Designing an antibody Fv against a Myxococcia arsenate reductase family protein

The starting design was an antibody Fv that sat across a helix, a strand and the neighboring loops of an arsenate reductase family protein from Myxococcia. All structures were computed, and each change in binding reflects how a structure prediction model rated the variant's interface, with nothing measured.

Target sequence: MTVTLYQYPKCSTCRKAANWLEQQGIAYTSVHLVEATPEAPVLQDLWSRSGLPLKKLFNTAGQSYRAGNWKDRLASTSDDDALASLASDGMLIKRPLLDVGNTVLVGFREDAYRDALTS

Starting design: VH: EVQLVESGGGLVQPGGSLRLSCAASGFTFSSNYIHWVRQAPGKGLEWVAYINLSWGSTSYADSVKGRFTISADTSKNTAYLQMNSLRAEDTAVYYCARDAEYYIGGVLITSPMTFGYWGQGTLVTVSS VL: DIQMTQSPSSLSASVGDRVTITCRASQSIYNSLAWYQQKPGKAPKLLIYSASNLQSGVPSRFSGSRSGTDFTLTISSLQPEDFATYYCQQDRRIPGTFGQGTKVEIK

Co-folded model of the target and the binder:
């Protein structure tokens, strides 16, 4: 299974995830969420494999989330429009995302990473 | 255009030290992995070390742990390999390399242990 | 560490021949395999990434394939500039490890 980390270098949680993967000896591949923002079909596939509500793919702590009033908008925004919005602004995307093939993990939790990768 | 230029190789006695430099240009020296890969005369390739320029993490091959230190100076776009306690088996051409970028499934990825760009190499000879 | 067993260690071939080089990983690496070409006195050059994808500028006579932990580099019609040493390398785990190399020589 290919291990891909969707990340933003200035994000401390992304650094923690990357450090953990390196300590495990995993040569994870990387996607820069701002410089190489995934298109909506890619985000839809990541979301579907996460098993989470779409709102969990939004970076609620970020300026883009507040500036777009997404706290109020999400409940009335279609999935397609929400995915298009995530694809148009990589700062809006929750990070890190870890794609381990059949599953996508949202955010960094060491126990979740260990269960998905090393069992 | 990505360019990597090694310097600092030479003849050194066993137990000695040497510092290699890798001058980089043609990309933003802040978000890639920089590697050293060596090749003993007539032999195959051996990965030596990396530094992750994003967060400063490093890793070393077991054969060099405790003796070699990789570092980078982002203000000079230069990576370094400090080699201490050198042994005859460290004799090799030392290449500086950078990670590759490519598309898979329409997504641009970087691959930390795939060597997309290489310098010309610098020869280190450890001999009495 | 993941061992990469490359074969043959050398081969002799003529211009126009189909050349096949194999590499076996000691454990699953999925598609995380690269092929490099190295000519005497030169740095290696990335040919194939992710088992089967050609790096930009690499001629289409080069191809890569995978069956489980077995990987193959094929040169469909060998050209004079293809006489070189070829290395496979797994890039799934740290440390990334190379095969021992295959020297392709003129018959």
């Amino acid at each position: 299974m290919t291990v891909t980390l969707y990340q933003y270098p200035k994000c401390s949680t992304c650094r923690k995830a990357a450090n953990w993967l390196e300590q495990q000896g995993i040569a994870y591949t990387s996607v820069h969420l701002v410089e190489a923002t995934p298109e909506a079909p890619v985000l839809q596939d990541l979301w579907s494999r996460s098993g989470l509500p779409l709102k969990k793919l939004f970076n609620t702590a970020g300026q883009s989330y507040r500036a777009g009033n997404w706290k109020d908008r999400l409940a009335s925004t279609s999935d397609d429009d929400a995915l298009a919005s995530l694809a148009s602004d990589g700062m809006l995307i929750k990070r890190p995302l870890l794609d381990v093939g059949n599953t996508v993990l949202v955010g960094f939790r060491e126990d979740a990473y260990r269960d998905a990768l090393t069992s | 255009e990505v360019q990597l230029v090694e310097s600092g190789g030479g003849l050194v006695q066993p137990g000695g030290s040497l510092r290699l430099s890798c001058a980089a240009s043609g990309f933003t020296f802040s978000s890639n992995y920089i590697h050293w890969v060596r090749q003993a005369p007539g032999k195959g390739l051996e990965w030596v070390a990396y530094i992750n320029l994003s967060w400063g993490s490093t890793s070393y091959a077991d054969s060099v742990k405790g003796r070699f230190t990789i570092s980078a100076d982002t203000s000079k776009n230069t990576a370094y390999l400090q080699m201490n306690s050198l042994r005859a088996e460290d004799t090799a051409v030392y290449y500086c390399a950078r990670d590759a970028e490519y598309y898979i499934g329409g997504v641009l990825i970087t691959s930390p242990m795939t060597f997309g760009y290489w310098g010309q190499g610098t020869l280190v000879t450890v001999s009495s | 560490d993941i061992q990469m067993t490359q074969s043959p260690s050398s081969l002799s071939a003529s211009v126009g021949d189909r050349v096949t080089i194999t590499c076996r990983a000691s454990q699953s690496i999925y598609n995380s395999l690269a092929w490099y070409q190295q000519k005497p006195g030169k740095a290696p050059k990335l040919l194939i990434y992710s088992a089967s994808n050609l790096q930009s500028g690499v001629p289409s006579r080069f191809s890569g394939s995978r069956s489980g932990t077995d990987f193959t580099l094929t040169i469909s019609s060998l050209q004079p500039e293809d006489f070189a040493t070829y290395y496979c390398q797994q890039d799934r785990r740290i440390p990334g490890t190379f095969g021992q190399g295959t020297k392709v020589e003129i018959k």

Numbering runs sequentially along each chain and follows no antibody scheme. Binder residues are marked VH or VL, and unmarked residues belong to the target.

VH Y33, Y50, N52 and S57 gathered around E22 on the target helix, with VH W55 nearby. CDR-H3 ran alongside the target from A27 to V31, while VL met the N-terminus and the stretch from Q24 to A27. Each trial was compared with the baseline, the best design up to that point.

1. The first trial combined VH W55F/VL R92N. The tryptophan had packed against P9, R15 and A18 and hydrogen-bonded to the P9 backbone. The arginine had bonded to the M1 backbone and paired its own backbone with that of A27. The variant came out ahead in the prediction and became the baseline. VH F55 gave up the hydrogen bond but added C14 to its packing, and VL N92 kept only the A27 bond. Nearby, VH S54 reached P9, VL R93 bonded to the G25 backbone and VL I94 reached E22. The smaller side chains may have allowed a closer fit, though neither was tested alone.

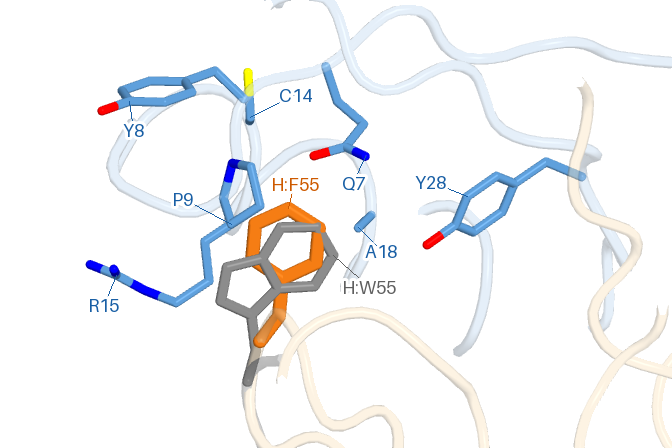
VH W55F beside target P9, C14, R15 and A18, with the old side chain gray, the new one orange and target residues blue. The close-ups each come from a single predicted structure, whose polar contacts are dashed; the text goes by what most predictions agree on, which may be fewer bonds.

2. VH S31D replaced a serine that only grazed H32 and E35. Predicted affinity fell. The aspartate lay close to E35, and packing was lost between VH S54 and P9 and between VH P112 and A27. Repulsion between the carboxylates was the likely cause.

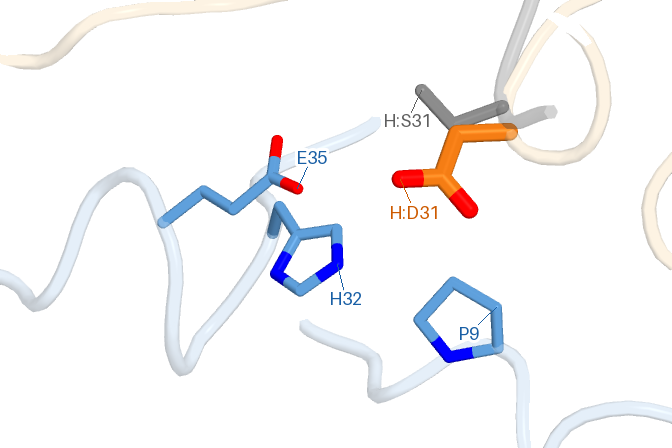
VH S31D with target P9, H32 and E35.

3. VL Y30D/R93E changed a tyrosine that packed on M1 and bonded to its backbone, and an arginine that lay against G25 and bonded to the Q24 and G25 backbones. By the model, this variant was far less likely to bind, and it could not be placed reliably. Glutamate cannot donate hydrogen bonds as arginine does, and aspartate offers methionine little nonpolar surface, so either could have contributed.

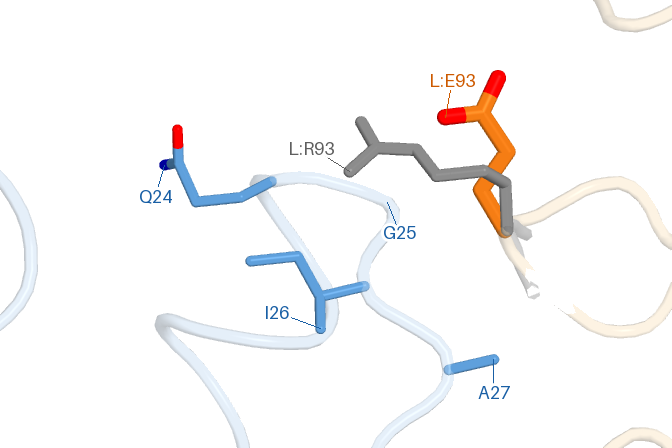
VL R93E laid onto the baseline pose, with target Q24 through A27.

4. VL R93N/I94H altered the same arginine and its neighbor, an isoleucine that packed against E22, G25, I26 and A27 and formed a backbone bond with G25. Predicted affinity was much lower, with no dependable pose. Asparagine may have been too short to reach the target backbone, or histidine ill suited to the isoleucine's site. This trial could not separate the two.

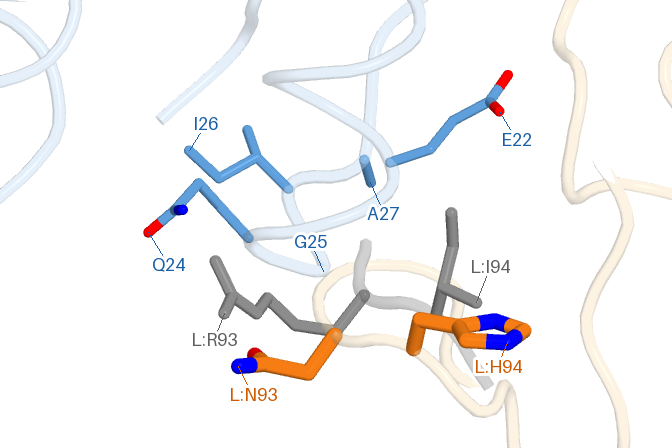
VL R93N/I94H with target E22 and Q24 through A27.

5. VH S54E/VL I94V replaced the serine resting on P9 and the isoleucine lying between E22 and A27. The pair came out far behind in the prediction, and its placement was uncertain. Valine removed only one carbon, which might matter in a snug site, but the new charge beside P9 could also have been responsible.

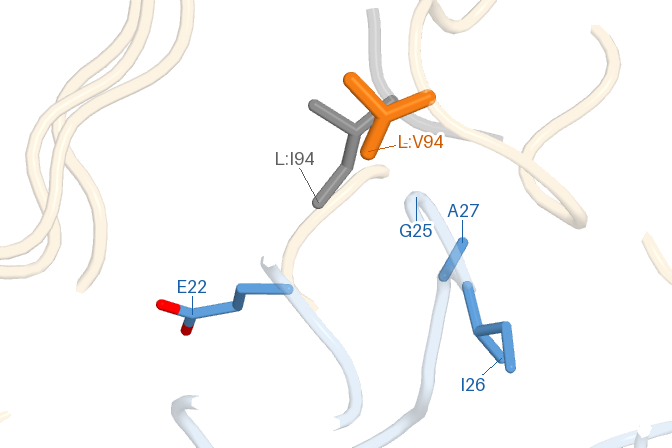
VL I94V with target E22, G25, I26 and A27.

6. VL I94H was tried alone, changing the side chain that packed on E22 and G25 through A27. It was predicted to be very harmful, leaving no trustworthy pose. This replacement was therefore enough to account for trial 4. A flat, polar ring probably could not fill the space as the branched hydrocarbon had.

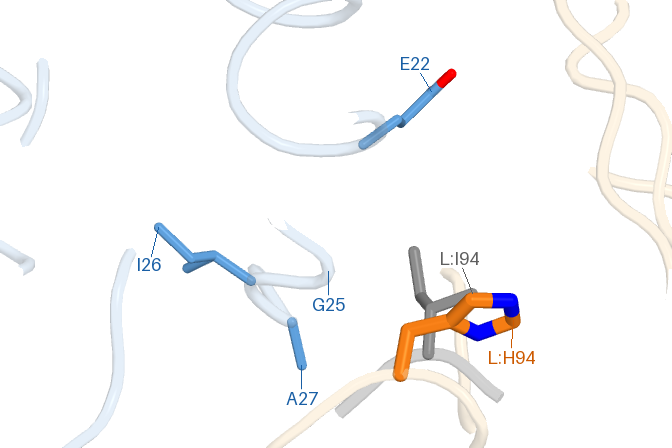
VL I94H with target E22, G25, I26 and A27.

7. VL R93I replaced the arginine bonded to the Q24 and G25 backbones. Predicted affinity fell steeply, and the model found no convincing arrangement. Backbone carbonyls at the end of a helix welcome hydrogen-bond donors, and an isoleucine side chain has none. A need for a long donor here would fit the glutamate and asparagine variants too.

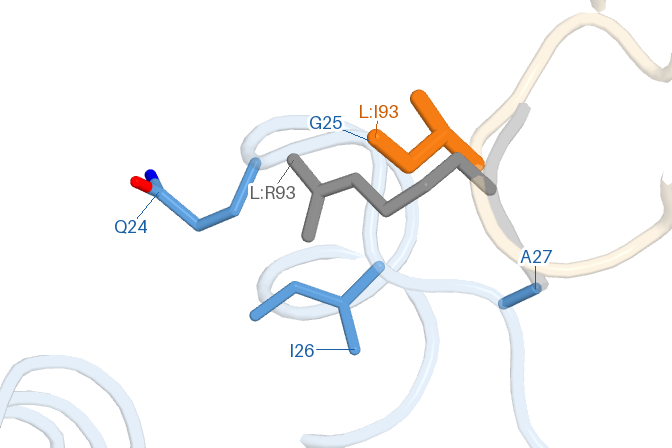
VL R93I with target Q24 through A27.

8. VH G105K/VL N92S changed a glycine that just brushed V42 and the asparagine whose backbone paired with A27. Predicted affinity was about the same, and the baseline was retained. The lysine stayed at the fringe and the serine kept the A27 bond, although VL Y30 lost its bond to M1. Since arginine, asparagine and serine all made the A27 contact, VL position 92 appeared to work mainly through its backbone.

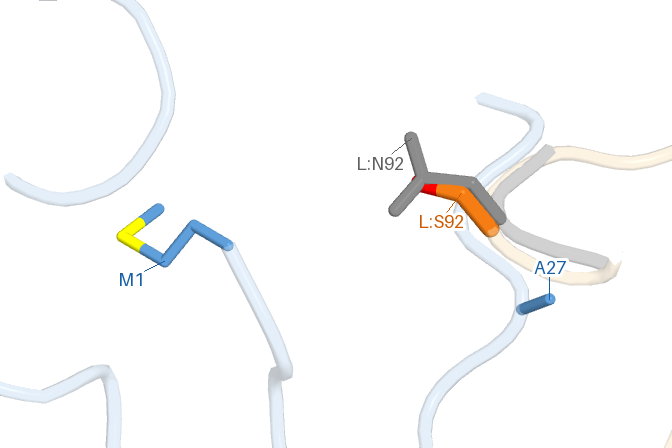
VL N92S with target M1 and A27.

9. In VH N52Q/L108F, the asparagine had hydrogen-bonded to E22, while the leucine had only skimmed S30, V31 and A36. The variant came out behind in the prediction. The phenylalanine packed on A36, but the glutamine found no stable partner, and packing on P9, A18 and A27 was reduced. The longer amide may have been misaligned for E22, though the larger ring could also have shifted the binder.

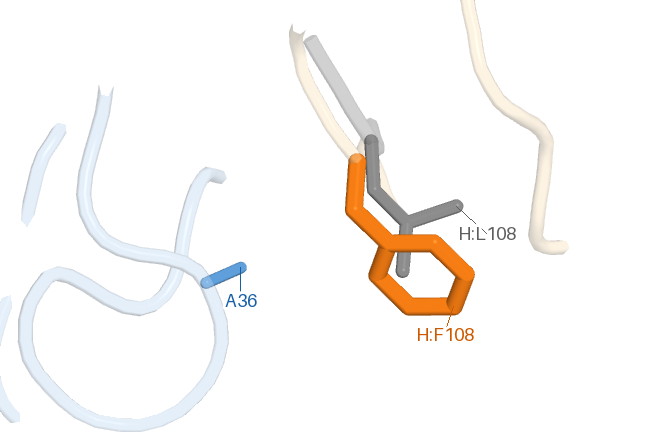
VH L108F with target A36.

10. VH T110E/VL I94D replaced a threonine whose backbone paired with S30 and the isoleucine packed between E22 and A27. Binding was far less likely by the model, which gave no reliable pose. An aspartate here would sacrifice nonpolar packing and put negative charge near E22. That was a plausible cause, but the glutamate's share remained unknown.

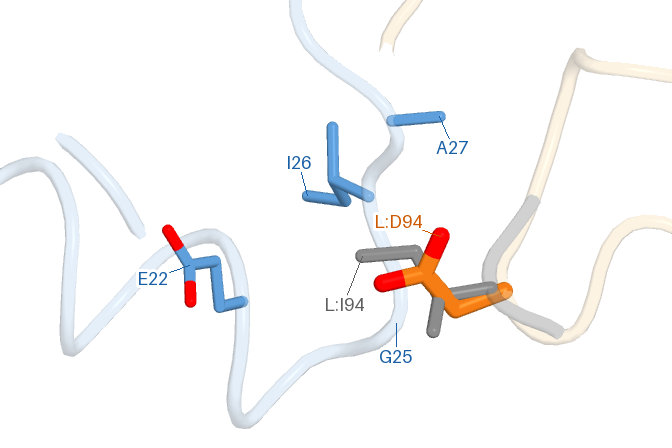
VL I94D laid onto the baseline pose, with target E22, G25, I26 and A27.

11. VH Y50R replaced a tyrosine that both packed against E22 and hydrogen-bonded to it. Predicted affinity was much lower. The arginine formed a salt bridge with E22, but VH P112 no longer packed on A27, nor VL R93 on G25. The rigid ring probably supported the surrounding interface in a way that a flexible, complementary charge could not.

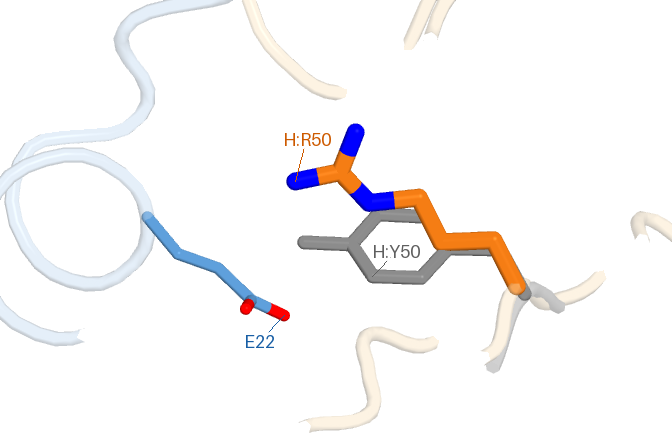
VH Y50R with target E22.

12. VH S54Y changed the serine that lay against P9. It was predicted to be harmful. The tyrosine still packed on P9, and the contacts did not explain the loss.

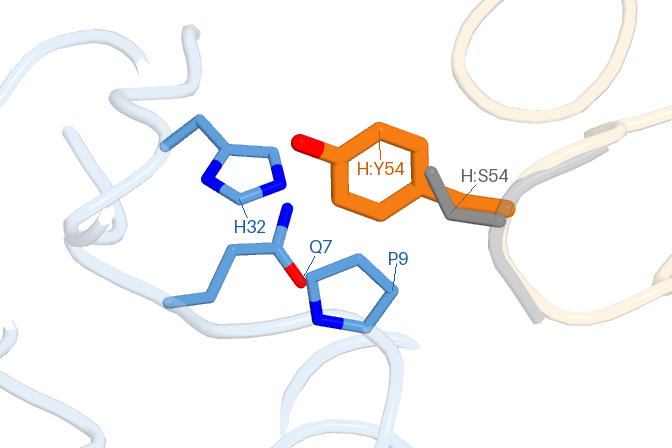
VH S54Y with target Q7, P9 and H32.

13. VH S57G/VL Y30V replaced a serine bonded to E22 and the tyrosine that packed on and bonded to M1. Predicted affinity fell. The glycine made only glancing contact with N19 and E22, the valine kept just the M1 packing, and packing on P9 and A27 was reduced. The missing E22 bond seemed the likelier cause, since the M1 bond had disappeared in trial 8 without evident cost.

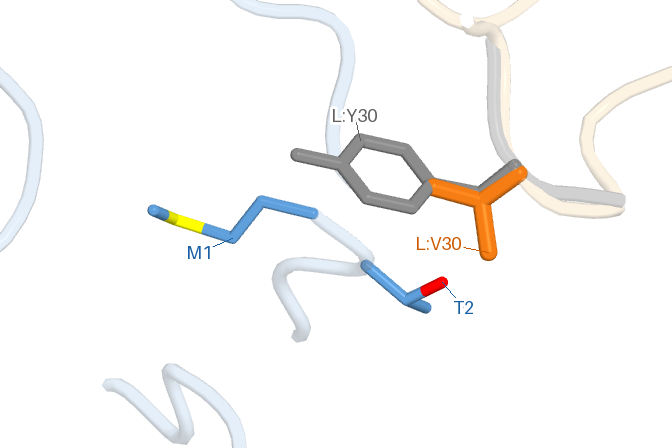
VL Y30V with target M1 and T2.

14. VH Y33F/S54I changed a tyrosine bonded to E22 and Y28, and the serine on P9. Predicted affinity rose, and both replacements entered the baseline. The phenylalanine packed on E22 without either hydrogen bond, and the isoleucine packed on P9. VH T110 gained a side-chain bond to the S30 backbone, while VH P112 lost touch with A27. Isoleucine may have matched the proline ring better than serine, glutamate or bulky tyrosine, and E22 had other donors, but the credit could not be divided.

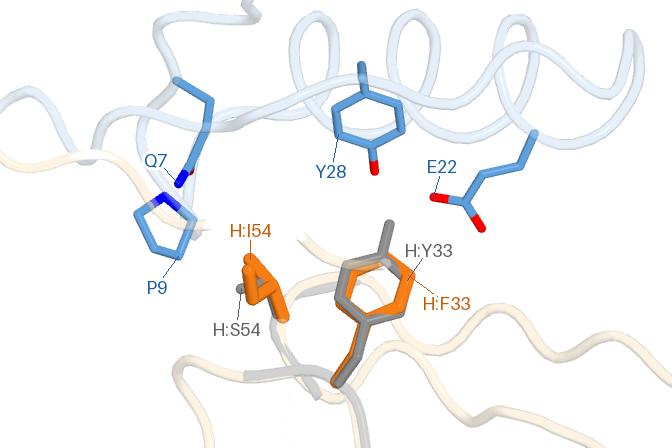
VH Y33F/S54I with target Q7, P9, E22 and Y28.

15. VH P112S replaced a CDR-H3 proline that packed against Y28. The variant came out ahead in the prediction and was carried forward. The serine bonded to the Y28 backbone through both its own backbone and its hydroxyl. VH N52 also gained a bond to Y28, while VH T110 lost its side-chain bond to S30. Proline lacks a backbone NH, so serine probably helped by letting the loop pair more fully with the target chain.

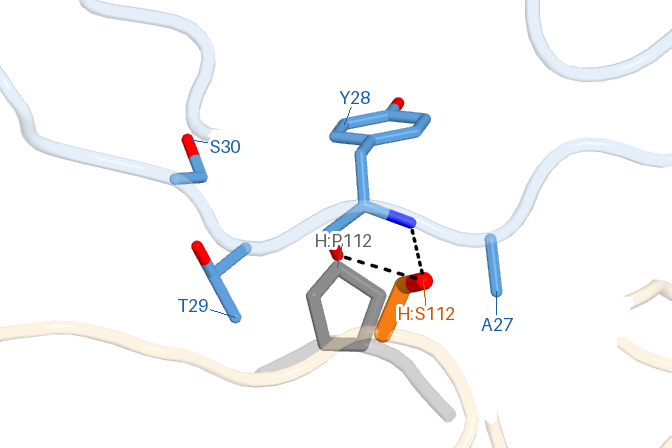
VH P112S with target A27 through S30.

16. VL Y30L changed a tyrosine that by now only packed against M1. It was predicted to be harmless but no real gain, so the tyrosine stayed. Leucine packed on M1 as well, suggesting that nonpolar contact was sufficient there.

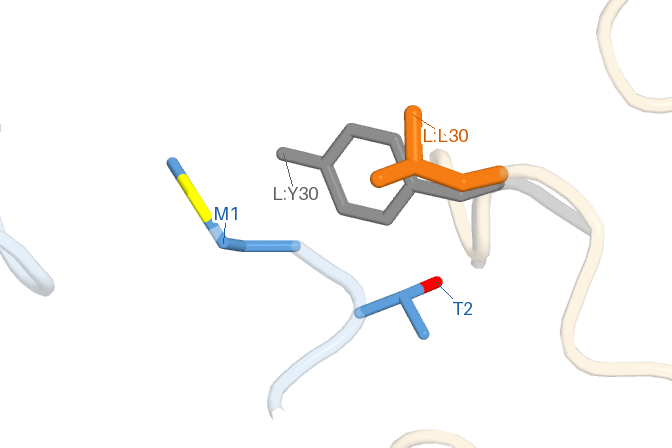
VL Y30L with target M1 and T2.

The best design was that of trial 15, carrying VH Y33F/S54I/W55F/P112S and VL R92N. It came out far ahead of the starting design in the prediction, with a confidently modelled interface.

Final design: VH: EVQLVESGGGLVQPGGSLRLSCAASGFTFSSNFIHWVRQAPGKGLEWVAYINLIFGSTSYADSVKGRFTISADTSKNTAYLQMNSLRAEDTAVYYCARDAEYYIGGVLITSSMTFGYWGQGTLVTVSS VL: DIQMTQSPSSLSASVGDRVTITCRASQSIYNSLAWYQQKPGKAPKLLIYSASNLQSGVPSRFSGSRSGTDFTLTISSLQPEDFATYYCQQDNRIPGTFGQGTKVEIK

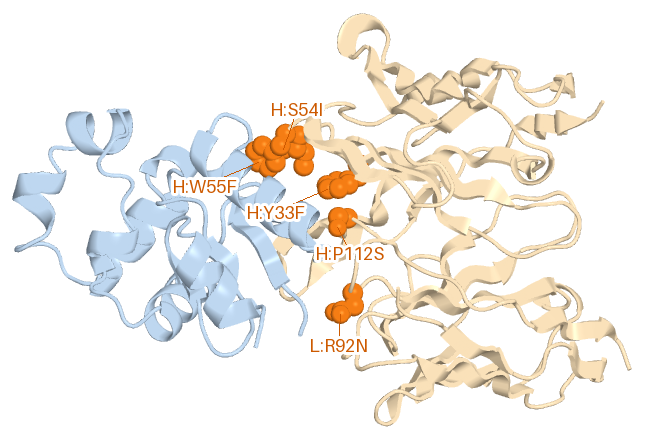
The final complex, with the target pale blue, the binder pale orange and side chains that differ from the start shown as orange spheres.

The predictions favored a binder that gripped the target's exposed backbone from Q24 to S30. That called for the long donor of VL R93 at Q24 and G25, the nonpolar fit of VL I94 beside them, and backbone pairing from VL N92, VH S112 and VH T110. Around E22 they favored neutral donors at VH Y50, N52 and S57, with aromatic packing from VH F33. Nonpolar VH I54 and F55 covered P9 and the adjacent helix, although each was introduced only as part of a pair. VL position 30 accepted tyrosine or leucine against M1.

The predictions argued against replacing VL R93 or I94, trading the VH Y50 ring for arginine, placing an acid near E35, using tyrosine at VH position 54, or keeping a proline at VH position 112, where the backbone could otherwise bond to Y28.